Researcher: The target is serine acetyltransferase from Bacillota: MATDIQAAYNGDPAAYSTDEIIFCYPGMFAITVYRIAHELFIMNVPMIPRIISEYAHSVTGIDIHPGATIGKHFFIDHGTGVVIGETTIIGDNVKIYQGVTLGGLSTRKGQQLKGVKRHPTIGNNVTIYSGTSVLGGETVIGDGATIGGNAFIVSSVSAGMKVSVKNPQLEYSPSPSQLKNSEYWDWVI

The starting minibinder is: NLISDEFFDFLDDMQKEYIEEFKEYLEENGGGADDDEILDYFKDMADKMFDELRNFLRRIRRRQQ

The two are predicted to dock like this:
Amino acid sequence: MATDIQAAYNGDPAAYSTDEIIFCYPGMFAITVYRIAHELFIMNVPMIPRIISEYAHSVTGIDIHPGATIGKHFFIDHGTGVVIGETTIIGDNVKIYQGVTLGGLSTRKGQQLKGVKRHPTIGNNVTIYSGTSVLGGETVIGDGATIGGNAFIVSSVSAGMKVSVKNPQLEYSPSPSQLKNSEYWDWVI
Amino acid sequence: NLISDEFFDFLDDMQKEYIEEFKEYLEENGGGADDDEILDYFKDMADKMFDELRNFLRRIRRRQQ
Repeated sequence: MATDIQAAYNGDPAAYSTDEIIFCYPGMFAITVYRIAHELFIMNVPMIPRIISEYAHSVTGIDIHPGATIGKHFFIDHGTGVVIGETTIIGDNVKIYQGVTLGGLSTRKGQQLKGVKRHPTIGNNVTIYSGTSVLGGETVIGDGATIGGNAFIVSSVSAGMKVSVKNPQLEYSPSPSQLKNSEYWDWVI
Repeated sequence: NLISDEFFDFLDDMQKEYIEEFKEYLEENGGGADDDEILDYFKDMADKMFDELRNFLRRIRRRQQ
């Protein structure tokens, strides 16, 4: 089972004939386990939703919290490194790629957000490309939006919009090892 | 496309069936089985799910050839 899932991991279901749909197994496996875990989670079954979700995570590299609410026809492509948090809401016909995080913002209020909607809402017919983070309980990705790769989204995106990162700015500075060979050690203390 | 619709219908039906199977297992055995036994049952169920999915996709492939 695990070996077959790994072999399928490099497939792209959007490009596939029926012969190639088999290679989408990691995403389909993780989603199917999520569907089972979610049903148990809303029934307040203890432990088991987390146990089977962690099993799916260990096999696929895809971490879907059983508390998430996910609509029909959800797809995960490639999948490694996907994280979907407990209070995430996802509509119908959504597709996400590897390394996407649907998460909470770093909490300045800590435990006060426990039990609160703290993960984003994803509308219907949304595509989120690889490596993007969408963060925050008030962040909404509108229906039909397309989110390009490697973005950091902490504010809502209007329906039908396309978001992309263009030539992100890079910052260059001396490495800590070069600074250690100079006077900077004195002021750090 | 037509394969996409048939695939989604099959997947939805399969997921519903296995959700009910696992719920029934837990009702009948969950109070007496430990977590490792429950997980082993789930792993065996997951293997059957994938075999069923694999067989479905092979049938679809043959019809298109």

Where does it sit?

Modeller: Its two helices cover a largely hydrophobic, helical face of the target, including I21, M28, F29, I36, L40, I52 and Y55. Every structure and outcome here is predicted, and no binding has been measured.

Researcher: In the binder, Q15 hydrogen-bonds to target T32, F22 rests on target I36, L40, I48 and I52, and K43 on Y55. Is Q15N/F22W/K43V stronger, weaker or unchanged?

Modeller: Much weaker, by prediction, with no reliable placement on the target. Tryptophan may crowd that hydrophobic patch, but any of the replacements could be responsible.

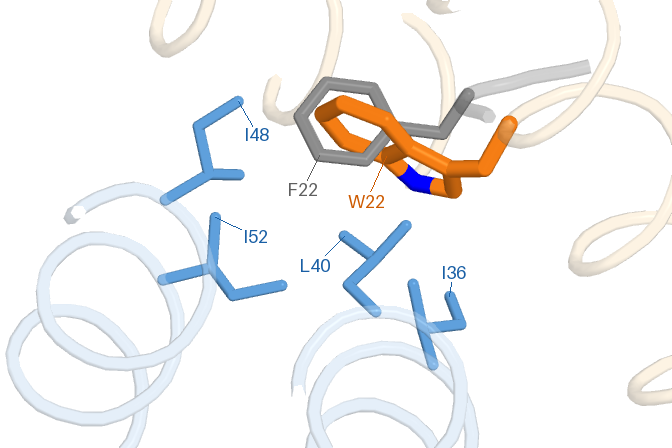
F22W beside target I36, L40, I48 and I52, with the old side chain gray, the new orange and target residues blue. Throughout, dashed lines are the polar contacts of just the one model drawn; some don't hold up in repeat predictions, and the text doesn't count them.

Researcher: Does I19L/L39Y/L57E strengthen the hold? I19 touches target R35, I36 and E39; L39 touches I51 and Y55; L57 touches I21.

Modeller: No, predicted binding weakens. The binder shifts, L19 loses target R35, and Y39 keeps leucine's partners. E57 trades target I21 for a hydrogen bond to Y25, perhaps poor compensation for lost hydrophobic packing.

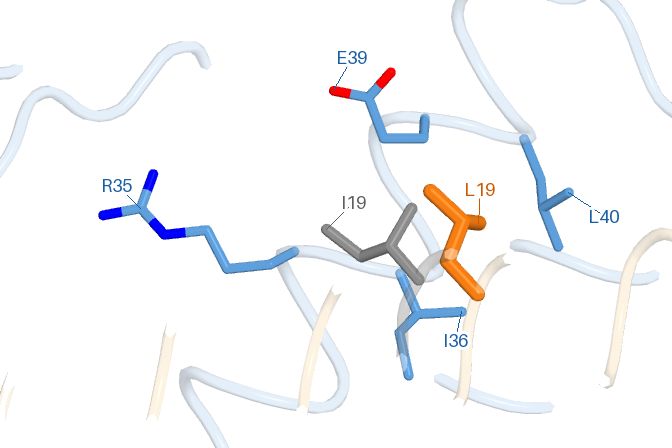
I19L with target R35, I36, E39 and L40.

Researcher: Any penalty from F8H/F42V/K43V? F8 meets target H73, F42 spans V33, I36, I52 and Y55, and K43 meets Y55.

Modeller: Yes, a large predicted penalty, and the docking becomes uncertain. Valine probably cannot fill the space of F42's ring, though this mutant doesn't isolate that.

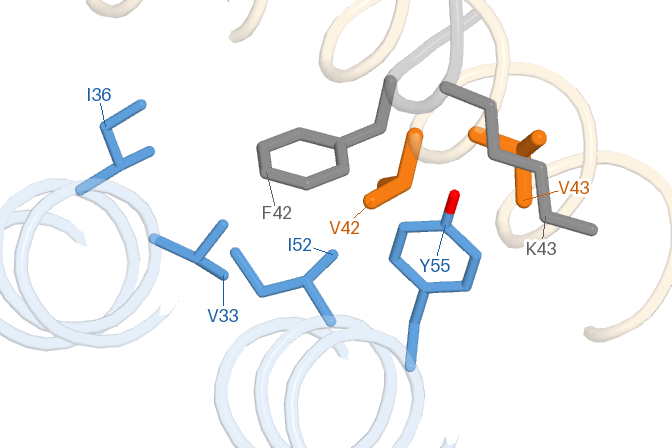
F42V/K43V with target V33, I36, I52 and Y55.

Researcher: What does F7Y/I19G/L53Q do? F7 lies against target I21 and M28, I19 against R35, I36 and E39, and L53 against M28.

Modeller: It greatly strengthens predicted binding and becomes the working design. The binder resettles: Y7 contacts target M28 and F75, G19 only grazes I36, and Q53 hydrogen-bonds to T32 and the M28 backbone. The amide may anchor the binder while glycine makes room, but the credit is shared.

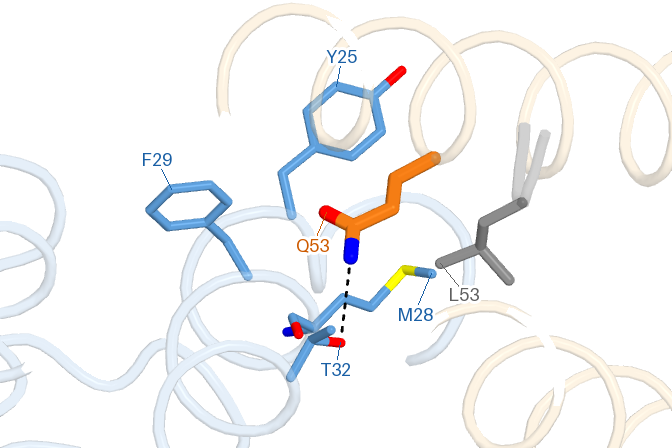
L53Q with target Y25, M28, F29 and T32.

Researcher: Does Q53T/Q64L/Q65F bind more tightly than the working design? Q53 makes those hydrogen bonds; Q64 and Q65 have no lasting target contact.

Modeller: No, it is predicted to bind more weakly. The binder moves, and T53 touches target Y25 and M28 without hydrogen bonding, probably being too short. L64 and F65 find no partner.

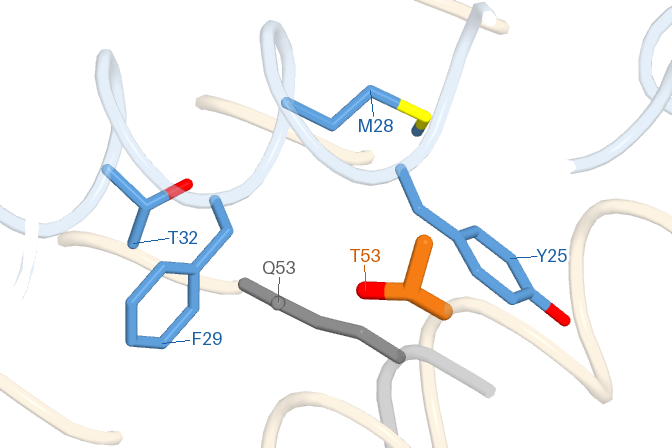
Q53T with target Y25, M28, F29 and T32.

Researcher: How would you class S4V/R61F/Q65L? Of these, only R61 has a steady partner, target I22.

Modeller: As a much weaker predicted binder. V4 brushes target F75, F61 meets T18, and L65 stays free. The binder shifts, and its I3, Y7 and F10 lose contacts, suggesting a loosened first helix.

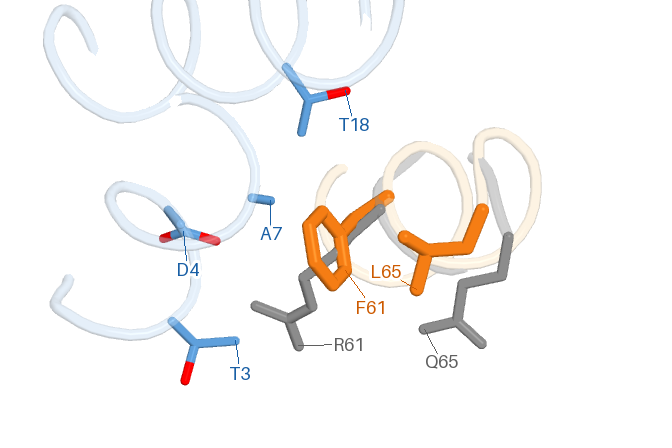
R61F/Q65L near target T3, D4, A7 and T18, with the old binder overlaid on the new pose.

Researcher: Does S4V/L11I/F50Q improve the grip? S4 is unengaged, L11 touches target M28, and F50 touches F29.

Modeller: Yes, predicted binding strengthens, and this becomes the working design. V4 reaches target Y16 and I21, I11 keeps M28, and Q50 keeps F29 while hydrogen-bonding to Y25, which may suit that partly polar spot. Binder Q53 loses its backbone bond. S4V also appears in the preceding mutant, so it guarantees nothing alone.

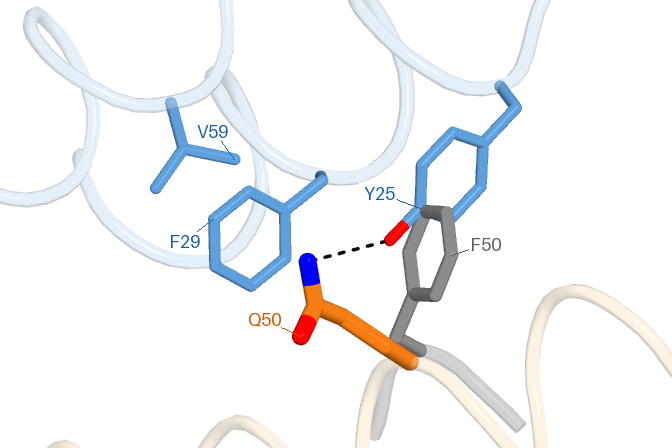
F50Q with target Y25, F29 and V59.

Researcher: Is there a cost to L2N/E24R/D35L? L2 and E24 lack steady partners, and D35 touches target I51.

Modeller: Yes, the prediction shows a penalty. N2 and R24 stay unengaged, and L35 adds target M47. Binder Y7 and F8 lose some packing, though the new contacts don't explain why.

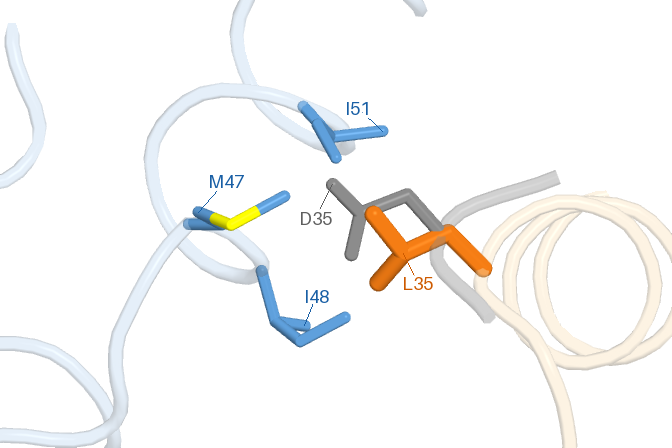
D35L with target M47, I48 and I51.

Researcher: What happens with I11M/L26E/Q50W? I11 contacts target M28, L26 contacts L40, and Q50 contacts Y25 and F29.

Modeller: Predicted binding weakens sharply, leaving no trustworthy arrangement. A charge beside target L40 and a bulky ring beside Y25 are both plausible causes.

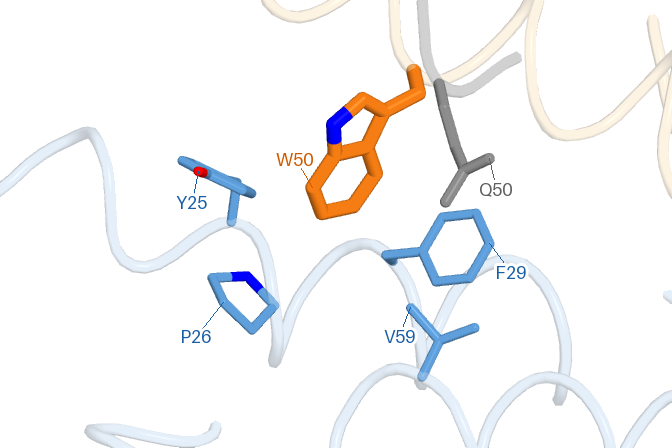
Q50W with target Y25, P26, F29 and V59.

Researcher: Is D5G/L39V/A46Q tighter than the working design? D5 has no steady partner, L39 touches target I51 and Y55, and A46 touches F29.

Modeller: No, it is predicted to be far weaker. The binder shifts, V39 loses target Y55, Q46 stays on F29, and G5 is unengaged. Valine may be too short, glutamine too large, or glycine unsettling to the helix.

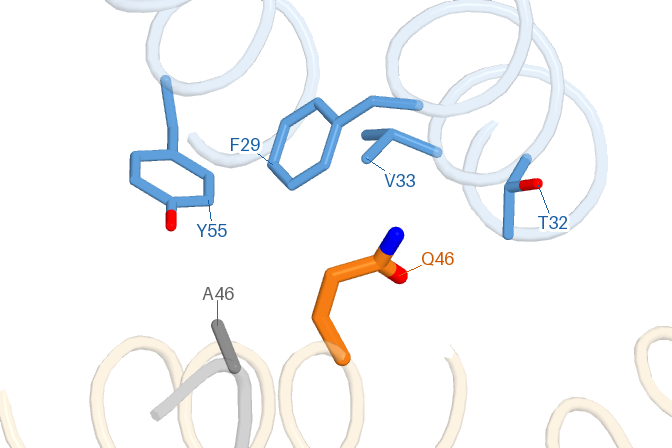
A46Q with target F29, T32, V33 and Y55.

Researcher: Stronger, weaker or unchanged for F8M/D35R/F42I? F8 contacts target Y16, H73, F74 and F75; D35 contacts I51; F42 contacts V33, I52 and Y55.

Modeller: Much weaker in the model. The binder moves, M8 retains only target H73, R35 keeps I51, and I42 exchanges V33 for F29. Hydrophobic character alone apparently cannot replace these flat rings.

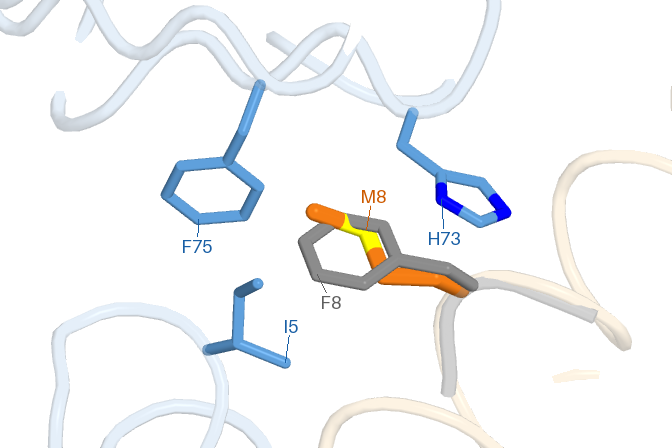
F8M near target I5, H73 and F75, with the old binder overlaid on the new pose.

Researcher: Does M14Q/Q15V/G32D strengthen binding? M14 grazes target T32, Q15 touches R35, and G32 has no steady partner.

Modeller: Yes, by prediction, making it the working design. V15 packs against target T32 and R35, plausibly fitting snugly against threonine's methyl group. Q14 and D32 add no contacts, though they could contribute indirectly.

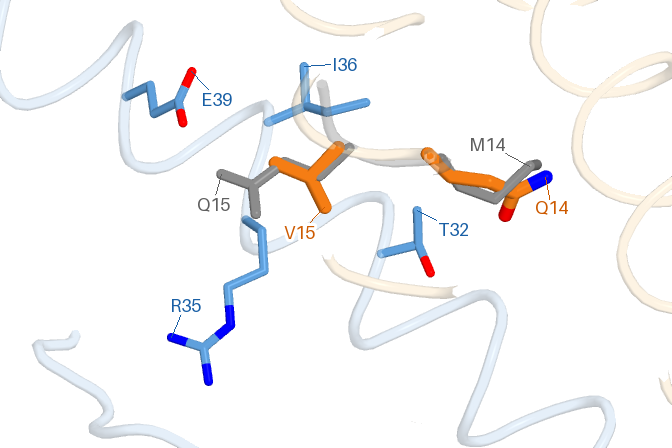
Q15V/M14Q with target T32, R35, I36 and E39.

Researcher: Any penalty from Y7D/V15Q/Q53L? Y7 now touches target I21, C24, M28 and F75; V15 touches T32 and R35; Q53 touches M28 and hydrogen-bonds to T32.

Modeller: Yes, a heavy predicted one. D7 disengages, and L53 packs against target Y25, M28 and F29 without hydrogen bonding. Q15 bonds to T32 instead, which apparently cannot offset those losses.

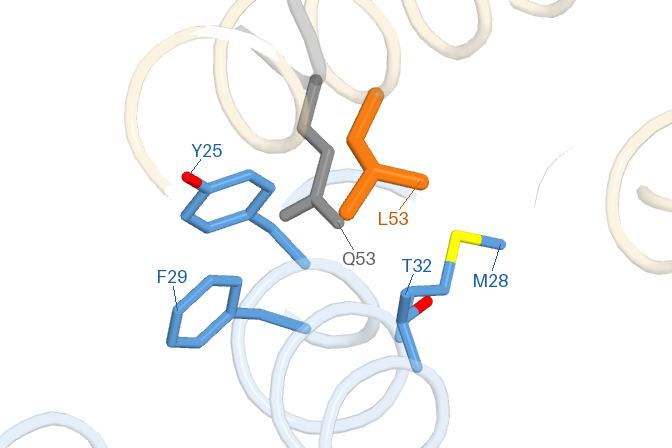
Q53L with target Y25, M28, F29 and T32.

Researcher: What does Y7V/Q53V/Q64S do? Y7 and Q53 sit as before, and Q64 touches target T18.

Modeller: It greatly weakens predicted binding, and no dependable pose emerges. Valine offers neither tyrosine's broad ring nor glutamine's amide, so both flanks of target M28 probably suffer.

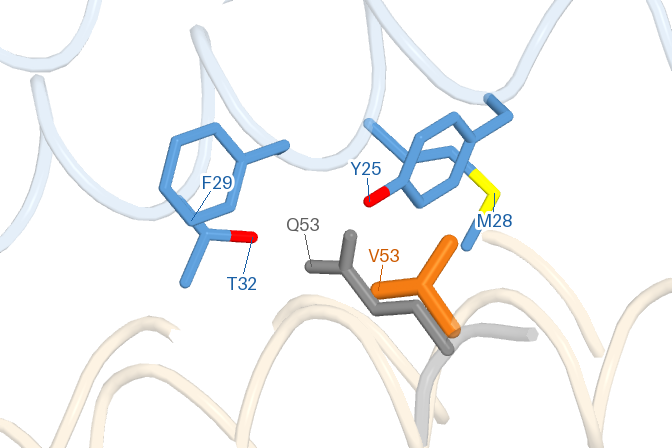
Q53V with target Y25, M28, F29 and T32.

Researcher: Does Y7K/Y18F/L26H bind more tightly? Y7 fills its patch around target M28, Y18 brushes I36, and L26 touches L40.

Modeller: No, modelled binding is weaker. K7 only skims target Y25, F18 still brushes I36, and H26 moves to V45 and I48. Charged lysine seems a poor match for tyrosine's hydrophobic patch.

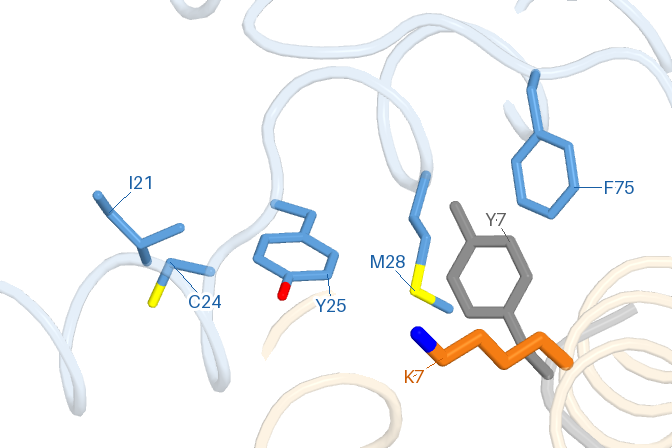
Y7K with target I21, C24, Y25, M28 and F75.

Researcher: Where does Y7R/Q14N/K23I fall? Y7 is as before, Q14 grazes target T32, and K23 touches L40 and forms a salt bridge with E39.

Modeller: Among the weaker predicted binders. The pose changes, R7 keeps only target F75, N14 still grazes T32, and I23 hardly reaches L40. Losing the ring and the salt bridge could both matter.

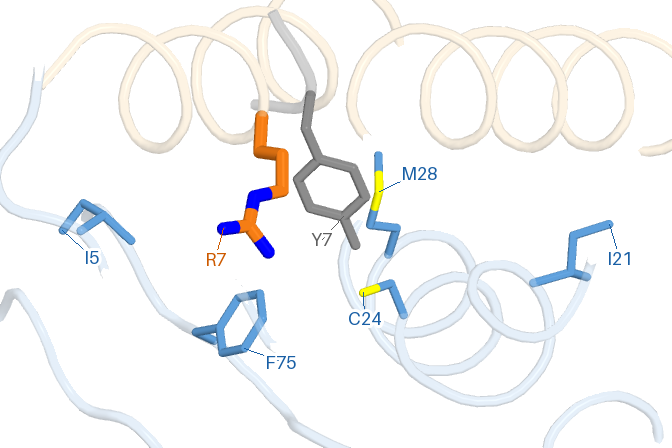
Y7R with target I5, I21, C24, M28 and F75.

Researcher: Does G19Y/K23F/F42G strengthen the hold? G19 skims target I36, K23 meets E39 and L40, and F42 meets V33, I52 and Y55.

Modeller: No, predicted binding falls steeply. Y19 touches target E39, F23 touches M43, and G42 loses its contacts. The new rings probably cannot repay the lost salt bridge and the gap at 42.

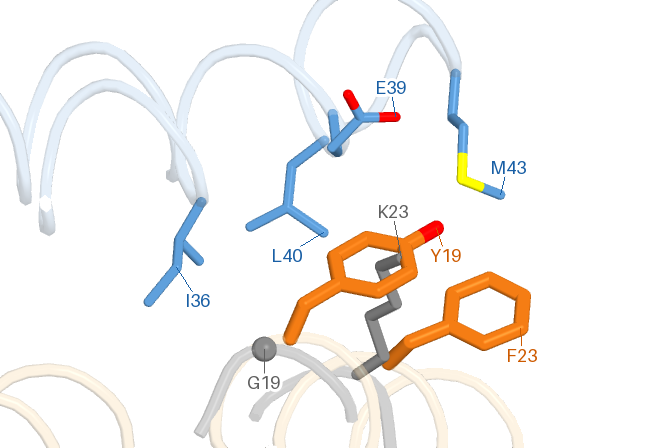
K23F/G19Y with target I36, E39, L40 and M43.

Researcher: Which design is best overall?

Modeller: The one carrying F7Y/I19G/L53Q, S4V/L11I/F50Q and M14Q/Q15V/G32D. It is predicted to bind far better than the start, with a confidently modelled interface: NLIVDEYFDFIDDQVKEYGEEFKEYLEENGGDADDDEILDYFKDMADKMQDEQRNFLRRIRRRQQ

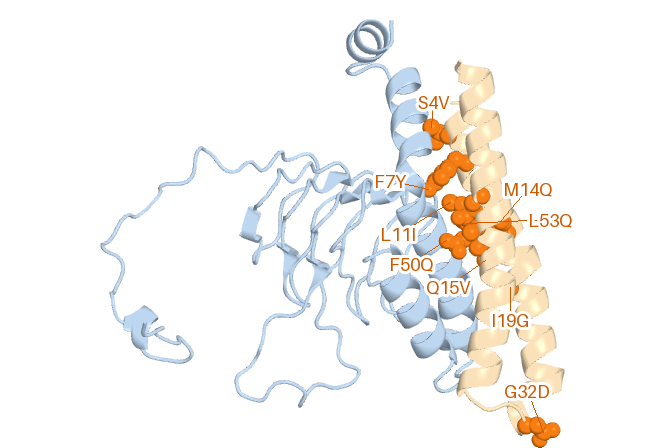
The final complex, with the target pale blue, the binder pale orange and side chains that differ from the start as orange spheres.

Researcher: What does this target want from a binder?

Modeller: Since replacements come in groups, individual roles are inferences. The predictions favor aromatic rings at binder positions 7, 8, 22 and 42: Y7 against target I21, M28 and F75, F8 against H73 to F75, F22 against L40, I48 and I52, and F42 against V33, I52 and Y55. Leucines at 26, 39 and 57 extend that packing, while 15, 19 and 46 seem to suit small residues.

They also favor a few polar side chains: glutamine at 53 bonding to target T32, lysine at 23 pairing with E39, and glutamine at 50, although its bond to Y25 is absent from the final model. They argue against charge at 7, 26 or 57, shrinking the rings, tryptophan at 22 or 50, and giving up the amide at 53.